The target is a thioesterase domain-containing protein.

Target sequence: MQIRTHLSIQRKWVGQALEVETDHFARASLVTTDAMVVDERGLVHGGFSFGLADYAAMLAVNHPNVVLTSVRVNFVHPVKVGDILLALARVVEKKENKRKVQVEIRVADHAVLEGEFYCVILEKHVFDIVGSSEN

Starting antibody Fv, numbered sequentially along each chain: VH: QVQLVQSGAEVKKPGASVKVSCKASGYTFTIDYIHWVRQAPGQGLEWMGYILPELDVAKYAQNFQDRVTMTRDTSISTAYMELSRLRSDDTAVYYCARPDNWKLKEKIKYYWGQGTTVTVSS VL: DIVMSQSPSSLSASVGDRVTITCKSSQSVKLPYSSKNLLAWYQQKPGKSPKLLIYWASNLASGVPDRFSGSGSGTDFTLTISSLQPEDFATYYCQQTDDPYTFGQGTKLEIK

The two are predicted to dock like this:
């Protein structure tokens, strides 16, 4: 697989790519650790599930200038330390430079996160666009 | 066609270890979890743990945590379960199982190995 | 661990009968913010590996005949076979897939 986006991302916090088909789908995983817990009972902060989901969605588009615009996410099951999160992201709508990506994260047989990620493929880096568009 | 083929029956003495293999064909071995489940004679099913082969990371049921190791060799698409310090109540059929390639909004299907009988007797 | 209790332990029935098997969990297996219940049903014939019938309490697995159905929520679940066929002789297990994974003790279904 050839990853073309998010090349500087920290895998220990957002996960590792397992399979990528550009503009189609991606699989990614995250092993949850003690650094991710919110309490002494081992509950993992939802931001790590979200970070994995977003990473998987961006990998499914796999464009160097992809940016996230909006998200609808449900956290459907708690995550506990030691859980191995597996994400599947699939591009379900394509409209010009816009993409809708469906994401599900599961621990083995049950979902922990479900969501829709809305992305735009820009012509150039977002910092080059934002700086130029208001003059 | 997805198939899971397990190693043959084993007879062990108490205190020994056993390593059961599960060879996969007909799918991408590394993408999804492989579970291990056992069944003692005349008893129900007992989940032992799973491995995610791509990362070589496993999660074990608590009552097996200190005796079980799950590993894999991705070059031959094979998962392994090793159970140490065997006791007579470890006599069981040991199964590997995995879901079909997971896709959003499709029905779930599981593939099971044929089972490996492990007998622990003095 | 979540304990799963099945009822009855064994059951005799004739071809064509409607069969009902129940499963109770020691605590709820319903997802807190979803309609999904983390409960599966398996069929196992003598000398064979288990076969998934139902997942998430009521969803038929791929390739399973629609005479099988699942219902229930929270702690109380039911597997129903609407018209028993000769090939349905088996032991049936419920399984919770919440934490970590536990099976019921099984229900053996025999033909009269």
């Amino acid at each position: 697989m050839q990853i073309r986006t998010h090349l500087s991302i920290q895998r220990k916090w957002v996960g590792q790519a397992l399979e990528v088909e550009t503009d189609h789908f991606a699989r990614a995983s995250l092993v949850t650790t003690d650094a991710m817990v919110v309490d002494e009972r081992g509950l993992v902060h939802g931001g790590f599930s979200f970070g994995l989901a977003d990473y998987a969605a961006m990998l499914a588009v796999n464009h160097p200038n992809v940016v996230l615009t909006s998200v609808r996410v449900n956290f459907v099951h708690p995550v506990k330390v030691g859980d191995i999160l597996l994400a599947l992201a699939r591009v379900v709508e394509k409209k010009e430079n816009k993409r809708k990506v469906q994401v599900e994260i599961r621990v083995a047989d049950h979902a922990v996160l479900e969501g829709e990620f809305y992305c735009v493929i820009l012509e150039k880096h977002v910092f080059d666009i934002v700086g130029s568009s208001e003059n | 066609q997805v198939q899971l083929v397990q190693s043959g029956a084993e007879v062990k003495k108490p205190g020994a270890s056993v390593k059961v293999s599960c060879k996969a064909s007909g799918y991408t071995f590394t993408i999804d979890y492989i579970h291990w489940v056992r069944q003692a004679p005349g008893q129900g099913l007992e989940w032992m743990g799973y491995i995610l082969p791509e990362l070589d990371v496993a999660k074990y049921a608590q009552n097996f945590q200190d005796r079980v190791t799950m590993t894999r060799d991705t070059s031959i698409s094979t998962a392994y379960m090793e159970l140490s310090r065997l006791r007579s109540d470890d006599t069981a059929v040991y199964y590997c199982a995995r879901p079909d390639n997971w896709k959003l909004k499709e029905k779930i299907k599981y593939y099971w190995g044929q089972g490996t009988t492990v007998t622990v007797s003095s | 661990d979540i304990v799963m209790s099945q009822s009855p332990s064994s059951l005799s029935a004739s071809v064509g009968d409607r069969v009902t098997i129940t499963c109770k969990s020691s605590q709820s297996v319903k997802l807190p913010y979803s309609s999904k219940n983390l409960l599966a049903w398996y069929q196992q014939k003598p000398g064979k590996s288990p076969k998934l019938l139902i997942y998430w309490a009521s969803n038929l697995a791929s390739g399973v005949p629609d005479r099988f159905s699942g219902s229930g929520s929270g702690t109380d679940f039911t597997l129903t076979i609407s018209s028993l066929q000769p090939e349905d002789f088996a032991t049936y297990y419920c399984q919770q897939t919440d934490d970590p994974y536990t099976f019921g003790q099984g229900t053996k279904l025999e033909i009269k």

All structures and binding effects described here are computed predictions, not laboratory measurements.

## Step 1: Position 31 in both chains

Heavy-chain Ile31Glu is paired with light-chain Leu31Lys. The isoleucine rests against target Arg27, and the leucine against target Val76 and His77. The pair is predicted to improve binding and is kept.

Lys31 finds no lasting partner and Glu31 sits near the like-charged target Glu19, so their own contacts do not explain the gain. It may be indirect: heavy-chain Glu54 now forms a salt bridge with Arg27, while heavy-chain Tyr33 reaches target Val107 and hydrogen-bonds to the Arg106 backbone.

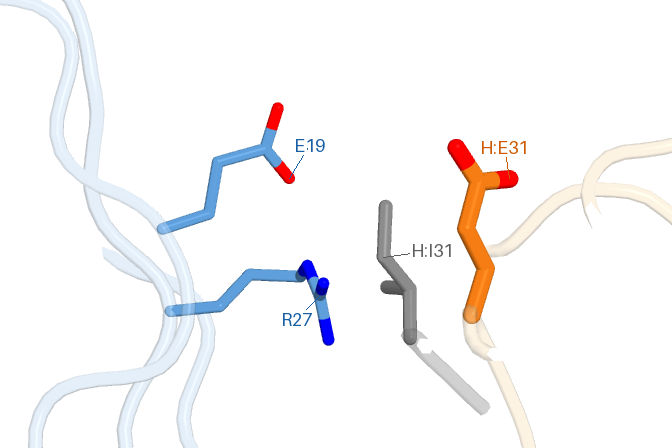
Heavy-chain Ile31Glu, with the old side chain gray, the new one orange, and target Glu19 and Arg27 blue. Each close-up shows one of several predicted models, with close polar atoms joined by dashes; the discussion ignores those that don't recur across predictions.

## Step 2: Heavy-chain 33 and 54

In heavy-chain Tyr33Val/Glu54Asn, the outgoing tyrosine lies against target Ile84, Leu86, Val107 and Ala108 and hydrogen-bonds to the backbone of Ile84 and Arg106. The glutamate touches target Leu18 and pairs with Arg27. The modelled interaction gets much weaker, and both changes are dropped.

The antibody can no longer be placed reliably. Valine lacks the tyrosine's reach and hydroxyl, and asparagine lacks the glutamate's charge; either loss could be responsible.

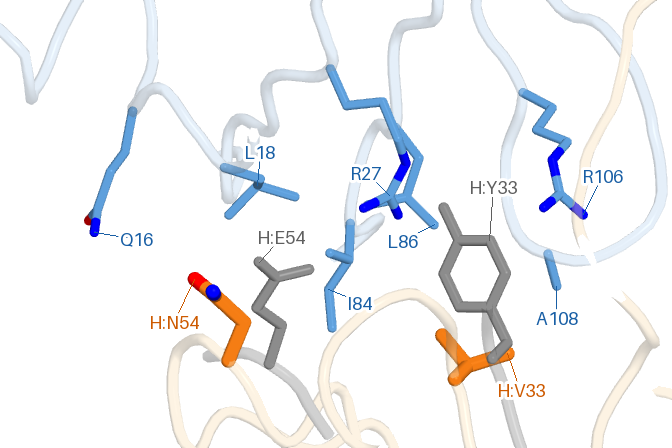
Heavy-chain Tyr33Val/Glu54Asn with target Leu18, Arg27, Ile84, Leu86, Arg106 and Ala108.

## Step 3: Heavy-chain 57 and 101

Heavy-chain Val57Ala/Asn101Tyr replaces a valine touching target Val31 and Ile84 and an asparagine with no consistent target contact. Predicted binding improves, making this the best design so far.

Ala57 retains Ile84, while Tyr101 lies against target Arg106. Heavy-chain Tyr33 also settles against Arg106, and heavy-chain Leu55 meets target Ser29. An aromatic ring suits arginine's flat, charged group and may supply the gain, although neither change is tested alone.

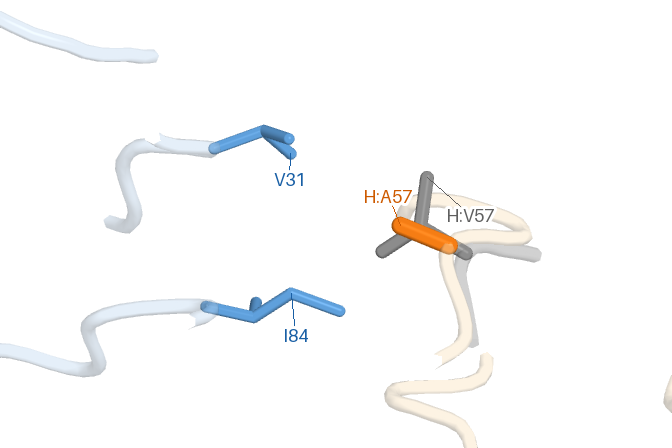
Heavy-chain Val57Ala beside target Val31 and Ile84.

## Step 4: Light-chain 33 and 38

Light-chain Tyr33Phe/Leu38Asp alters a tyrosine resting on target His77 and Pro78 and a leucine resting on target His110. It is predicted to impair binding and is set aside.

Phe33 shifts to target Val76, and Asp38 only grazes the histidines, though light-chain Pro32 picks up His77. Trading leucine's nonpolar surface for a charge without a firm partner is a plausible cost.

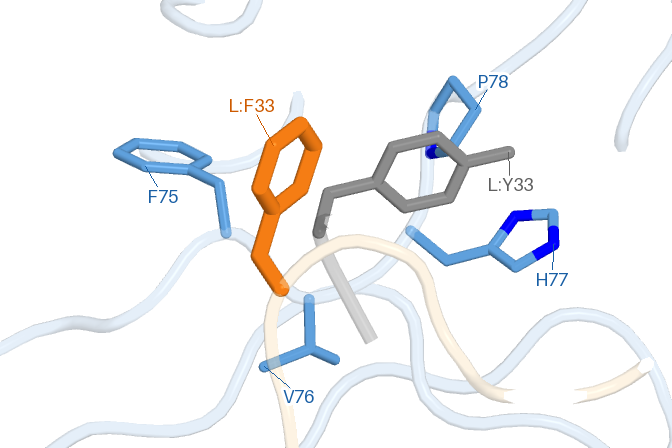
Light-chain Tyr33Phe along target Phe75 to Pro78.

## Step 5: Heavy-chain 50 and 102

Next comes heavy-chain Tyr50Phe/Trp102Tyr. Tyr50 contacts target Ile84, Val107 and Ala108 and hydrogen-bonds to the Ile84 backbone, while Trp102 covers target Leu88. Predicted binding falls sharply, so the earlier residues stay.

Phe50, lacking the hydroxyl, retains only Ala108, and Tyr102 moves to target Phe25. Heavy-chain Tyr33 also loses its bond to the target Leu86 backbone. A salt bridge from light-chain Lys36 to target Glu114 does not compensate. Aromatic character alone seems insufficient at one or both positions.

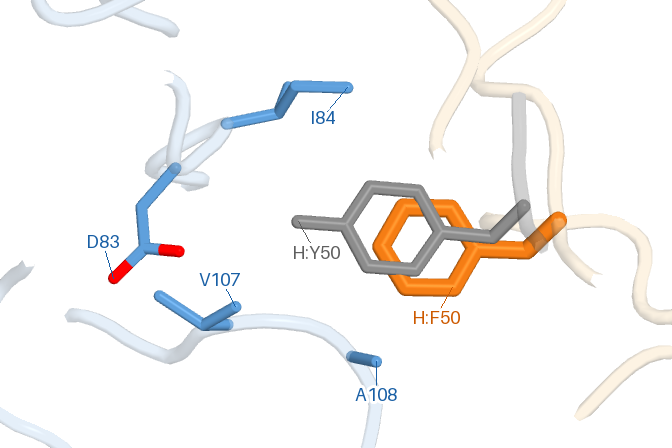
Heavy-chain Tyr50Phe among target Asp83, Ile84, Val107 and Ala108.

## Step 6: Heavy-chain 57 and 102

Heavy-chain Ala57Phe/Trp102Tyr acts on the alanine beside target Ile84 and the tryptophan on target Leu88. The combination is predicted to impair binding severely and is discarded.

No dependable bound arrangement emerges. Phenylalanine may crowd a site that accepts alanine or valine. Trp102Tyr is also suspect, being common to this setback and the previous one, but it is never isolated.

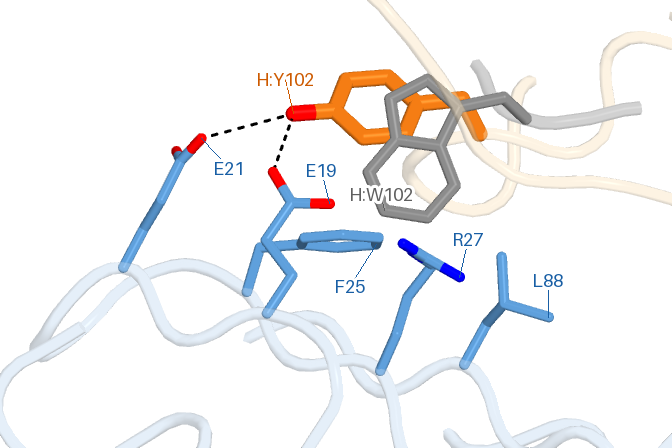
Heavy-chain Trp102Tyr with target Phe25, Arg27 and Leu88.

## Step 7: Heavy-chain 56 and light-chain 97

Heavy-chain Asp56Gly accompanies light-chain Thr97Tyr. The aspartate has no stable target partner, and the threonine only brushes target Asp109 and His110. The modelled interaction gets stronger, and both changes are carried forward.

Tyr97 presses against Asp109 and hydrogen-bonds through its backbone to His110. Gly56 makes no regular contact, and heavy-chain Tyr33 gives up its packing against target Arg106. The larger ring may fill the interface better, or glycine may relax its loop.

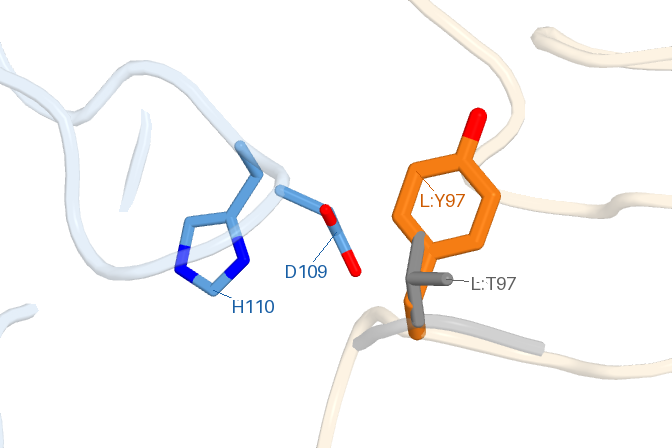
Light-chain Thr97Tyr next to target Asp109 and His110.

## Step 8: Heavy-chain 33 and 59

The changes are heavy-chain Tyr33Met/Lys59Asp. Tyr33 by now hydrogen-bonds to the target backbone at Ile84, Leu86, Arg106 and Ala108, and Lys59 forms a salt bridge with target Asp83. A large loss of predicted binding rules the pair out.

The complex is too uncertain to assign contacts. Methionine cannot reproduce the tyrosine's hydrogen bonds, and aspartate would face a like charge at Asp83, so both probably contribute.

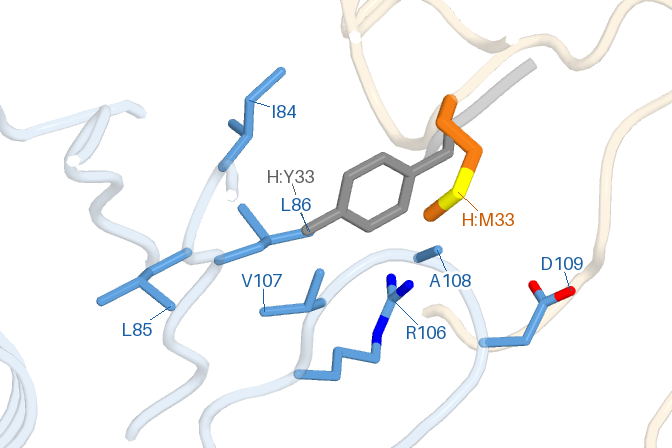
Heavy-chain Tyr33Met with target Ile84 to Leu86 and Arg106 to Asp109.

## Step 9: Heavy-chain 54 and light-chain 33

Heavy-chain Glu54Leu joins light-chain Tyr33Gly. The glutamate contacts target Leu18 and Arg27, and the tyrosine now sits on target Val76 and Pro78. Together they are predicted to impair binding, and neither is retained.

Leu54 keeps Leu18 but cannot form the Arg27 salt bridge, while Gly33 merely skims target Phe75 and Val76. The lost charge pairing and ring surface apparently outweigh a new hydrogen bond from heavy-chain His35 to target Asp109.

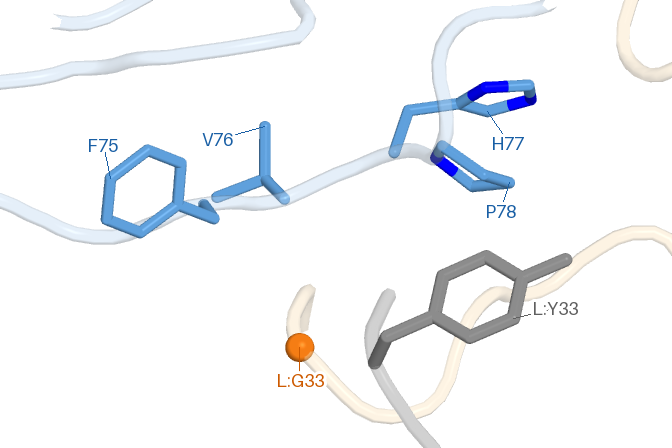
Light-chain Tyr33Gly beside target Phe75 to Pro78.

## Step 10: Heavy-chain 58 and light-chain 98

Heavy-chain Ala58Thr comes with light-chain Asp98Tyr. The alanine scarcely reaches target Ile84, whereas the aspartate hydrogen-bonds to target His77 through both backbone and side chain. The modelled interaction weakens, leaving the best design so far in place.

Thr58 remains peripheral. Tyr98 keeps the backbone bond but exchanges the side-chain bond for packing. Light-chain Tyr33 loses target Pro78, although light-chain Lys31 and Pro32 gain contacts. His77 may prefer a short hydrogen-bond acceptor here.

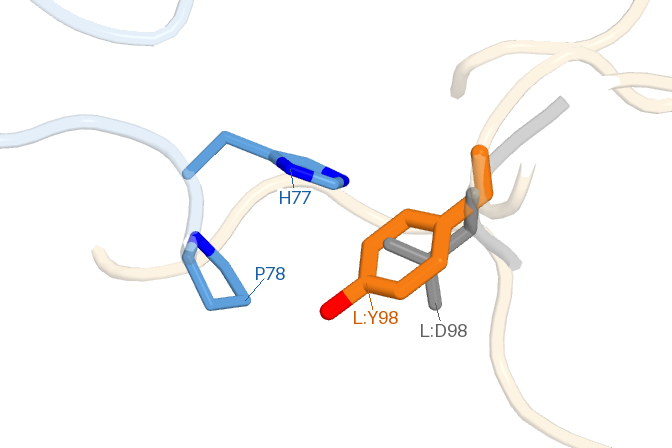
Light-chain Asp98Tyr near target His77 and Pro78.

## Step 11: Heavy-chain 50 and 101

Heavy-chain Tyr50Asp/Tyr101Met replaces the ring on target Ile84, Val107 and Ala108 and the ring on target Arg106. Binding is predicted to be greatly impaired, and the tyrosines stay.

Asp50 hardly reaches Ala108, and Met101 turns to target Asp109. Heavy-chain Tyr33 loses Val107 and its bonds to the target backbone at Leu86 and Arg106. Despite new contacts from heavy-chain His35 and Leu104, the pattern suggests that the tyrosines work as a mutually supporting cluster.

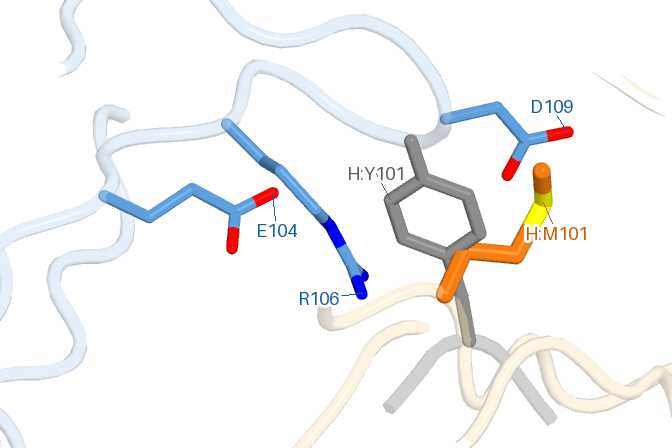
Heavy-chain Tyr101Met with target Glu104, Arg106 and Asp109.

## Step 12: Heavy-chain 31 and light-chain 97

Heavy-chain Glu31Ile and light-chain Tyr97Thr restore starting residues. Glu31 lies near the like charge of target Glu19, and Tyr97 engages target Asp109 and His110. The modelled interaction gets weaker, so the reversal is not adopted.

Ile31 contacts target Arg27 and bonds to it through its own backbone, while Thr97 makes the same kinds of contact as the tyrosine. These contacts do not explain the loss, but at least one of Glu31 and Tyr97 appears useful.

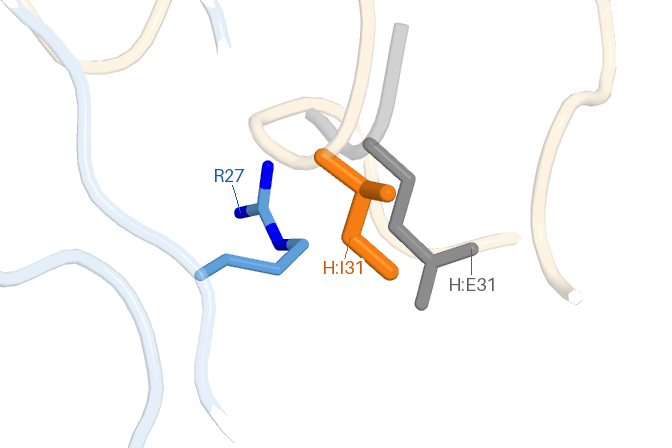
Heavy-chain Glu31Ile beside target Arg27.

## Step 13: Heavy-chain 33 and 104

Heavy-chain Tyr33Leu/Leu104Asp exchanges the tyrosine bonded to the target backbone around Leu86 and Arg106, along with a leucine that grazes target Arg90. The pair is predicted to impair binding and is dropped.

Leu33 touches only target Ala108, Asp104 has no settled partner, and heavy-chain Tyr50 loses its bond to target Ile84. Like valine and methionine, leucine lacks the hydroxyl that position 33 seems to need. New hydrogen bonds to target Asp109 from heavy-chain His35 and light-chain Tyr101 may cushion the loss.

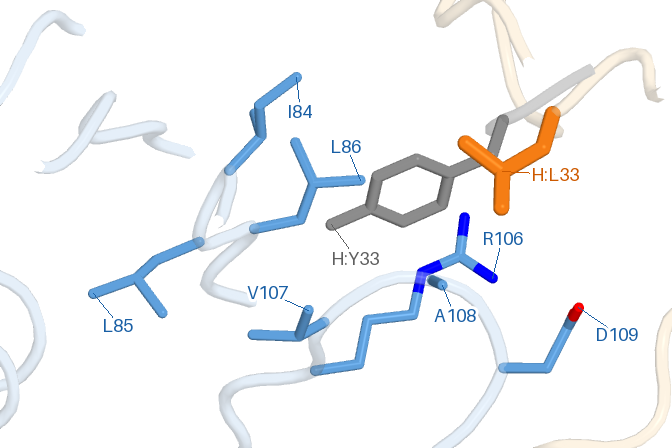
Heavy-chain Tyr33Leu with target Ile84 to Leu86 and Arg106 to Asp109.

## Step 14: Heavy-chain 32 and 55

Before heavy-chain Asp32Leu/Leu55His, the aspartate forms a salt bridge with target Arg106 and the leucine contacts target Leu18 and Ser29. Afterward the modelled interaction is far weaker, and the changes are rejected.

Leu32 has no persistent contact. His55 hydrogen-bonds to Ser29 but leaves Leu18, and heavy-chain Tyr33 loses its bond to target Ala108. The missing salt bridge is a likely cause, perhaps compounded by poorer nonpolar packing.

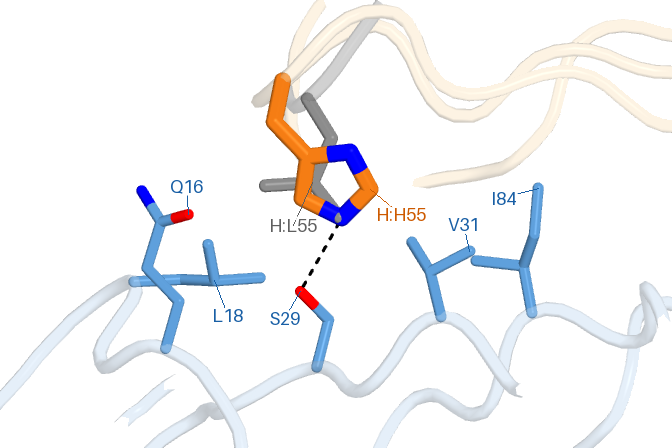
Heavy-chain Leu55His among target Gln16, Leu18, Ser29, Val31 and Ile84.

## Step 15: Heavy-chain 52 and 101

Heavy-chain Leu52Ala/Tyr101Glu alters a leucine spanning target Ile84 and Leu86 and the tyrosine on target Arg106. This is predicted to impair binding heavily, so neither change is kept.

Ala52 reaches only Ile84, and Glu101 forms no lasting contact despite having the opposite charge to Arg106. Heavy-chain Trp102 gains a hydrogen bond to target Glu104, but the surface lost with the larger side chains probably matters more.

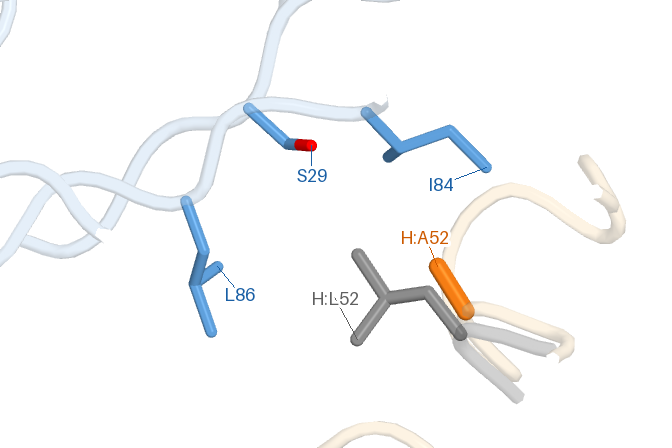
Heavy-chain Leu52Ala near target Ser29, Ile84 and Leu86.

## Step 16: Light-chain 33 and 98

Light-chain Tyr33Leu/Asp98Gln replaces the ring on target Val76 and Pro78 and the aspartate bonded to target His77. Modelled binding weakens, and the best design so far stands.

Leu33 only brushes target Phe75 and Val76, while Gln98 leaves His77 for a glancing contact with target His110. Light-chain Lys31 gains target Val76 and Ala111, apparently too little to offset the looser hold around His77.

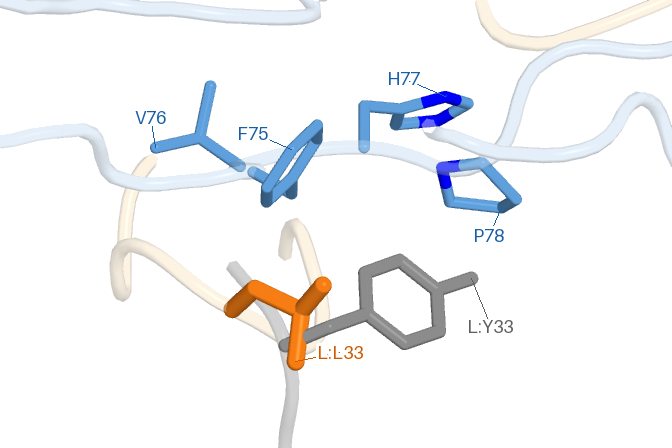
Light-chain Tyr33Leu along target Phe75 to Pro78.

## The resulting design

The best design overall comes from step 7 and carries heavy-chain Ile31Glu/Asp56Gly/Val57Ala/Asn101Tyr and light-chain Leu31Lys/Thr97Tyr. It is predicted to bind far better than the starting antibody, with a confidently modelled interface.

Final sequence: VH: QVQLVQSGAEVKKPGASVKVSCKASGYTFTEDYIHWVRQAPGQGLEWMGYILPELGAAKYAQNFQDRVTMTRDTSISTAYMELSRLRSDDTAVYYCARPDYWKLKEKIKYYWGQGTTVTVSS VL: DIVMSQSPSSLSASVGDRVTITCKSSQSVKKPYSSKNLLAWYQQKPGKSPKLLIYWASNLASGVPDRFSGSGSGTDFTLTISSLQPEDFATYYCQQYDDPYTFGQGTKLEIK

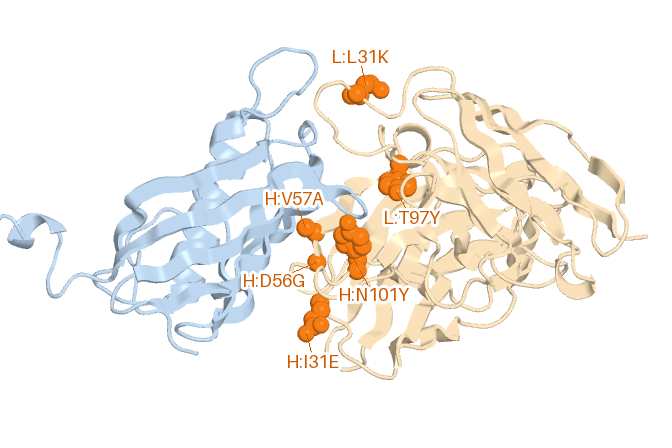
The final complex, with the target pale blue, the antibody pale orange, and side chains that differ from the start as orange spheres.

## What the predictions favor

The predictions favor a heavy-chain core over target Ile84, Leu86 and Arg106 to Ala108. Tyrosines at heavy-chain 33 and 50 suit this patch because they can both cover nonpolar side chains and hydrogen-bond to exposed backbone. Heavy-chain Leu52 adds nonpolar bulk, Tyr101 lies against target Arg106, Trp102 covers target Leu88, and a small residue fits at 57.

Around that core, the favored design pairs heavy-chain Asp32, Glu54 and Lys59 with target Arg106, Arg27 and Asp83, respectively, and rests heavy-chain Leu55 on target Leu18. Light-chain Tyr33 and Asp98 hold the target's Val76 to Pro78 loop, while light-chain Leu38 and Tyr97 meet the loop at target Asp109 and His110.

Because the changes come in pairs, individual preferences remain inferences. Taken together, the predictions argue against removing the core hydroxyls, shrinking the large packing residues or replacing the core ones with acids, putting a bulky ring at heavy-chain 57, and breaking the salt bridges or the hydrogen bonds to target His77.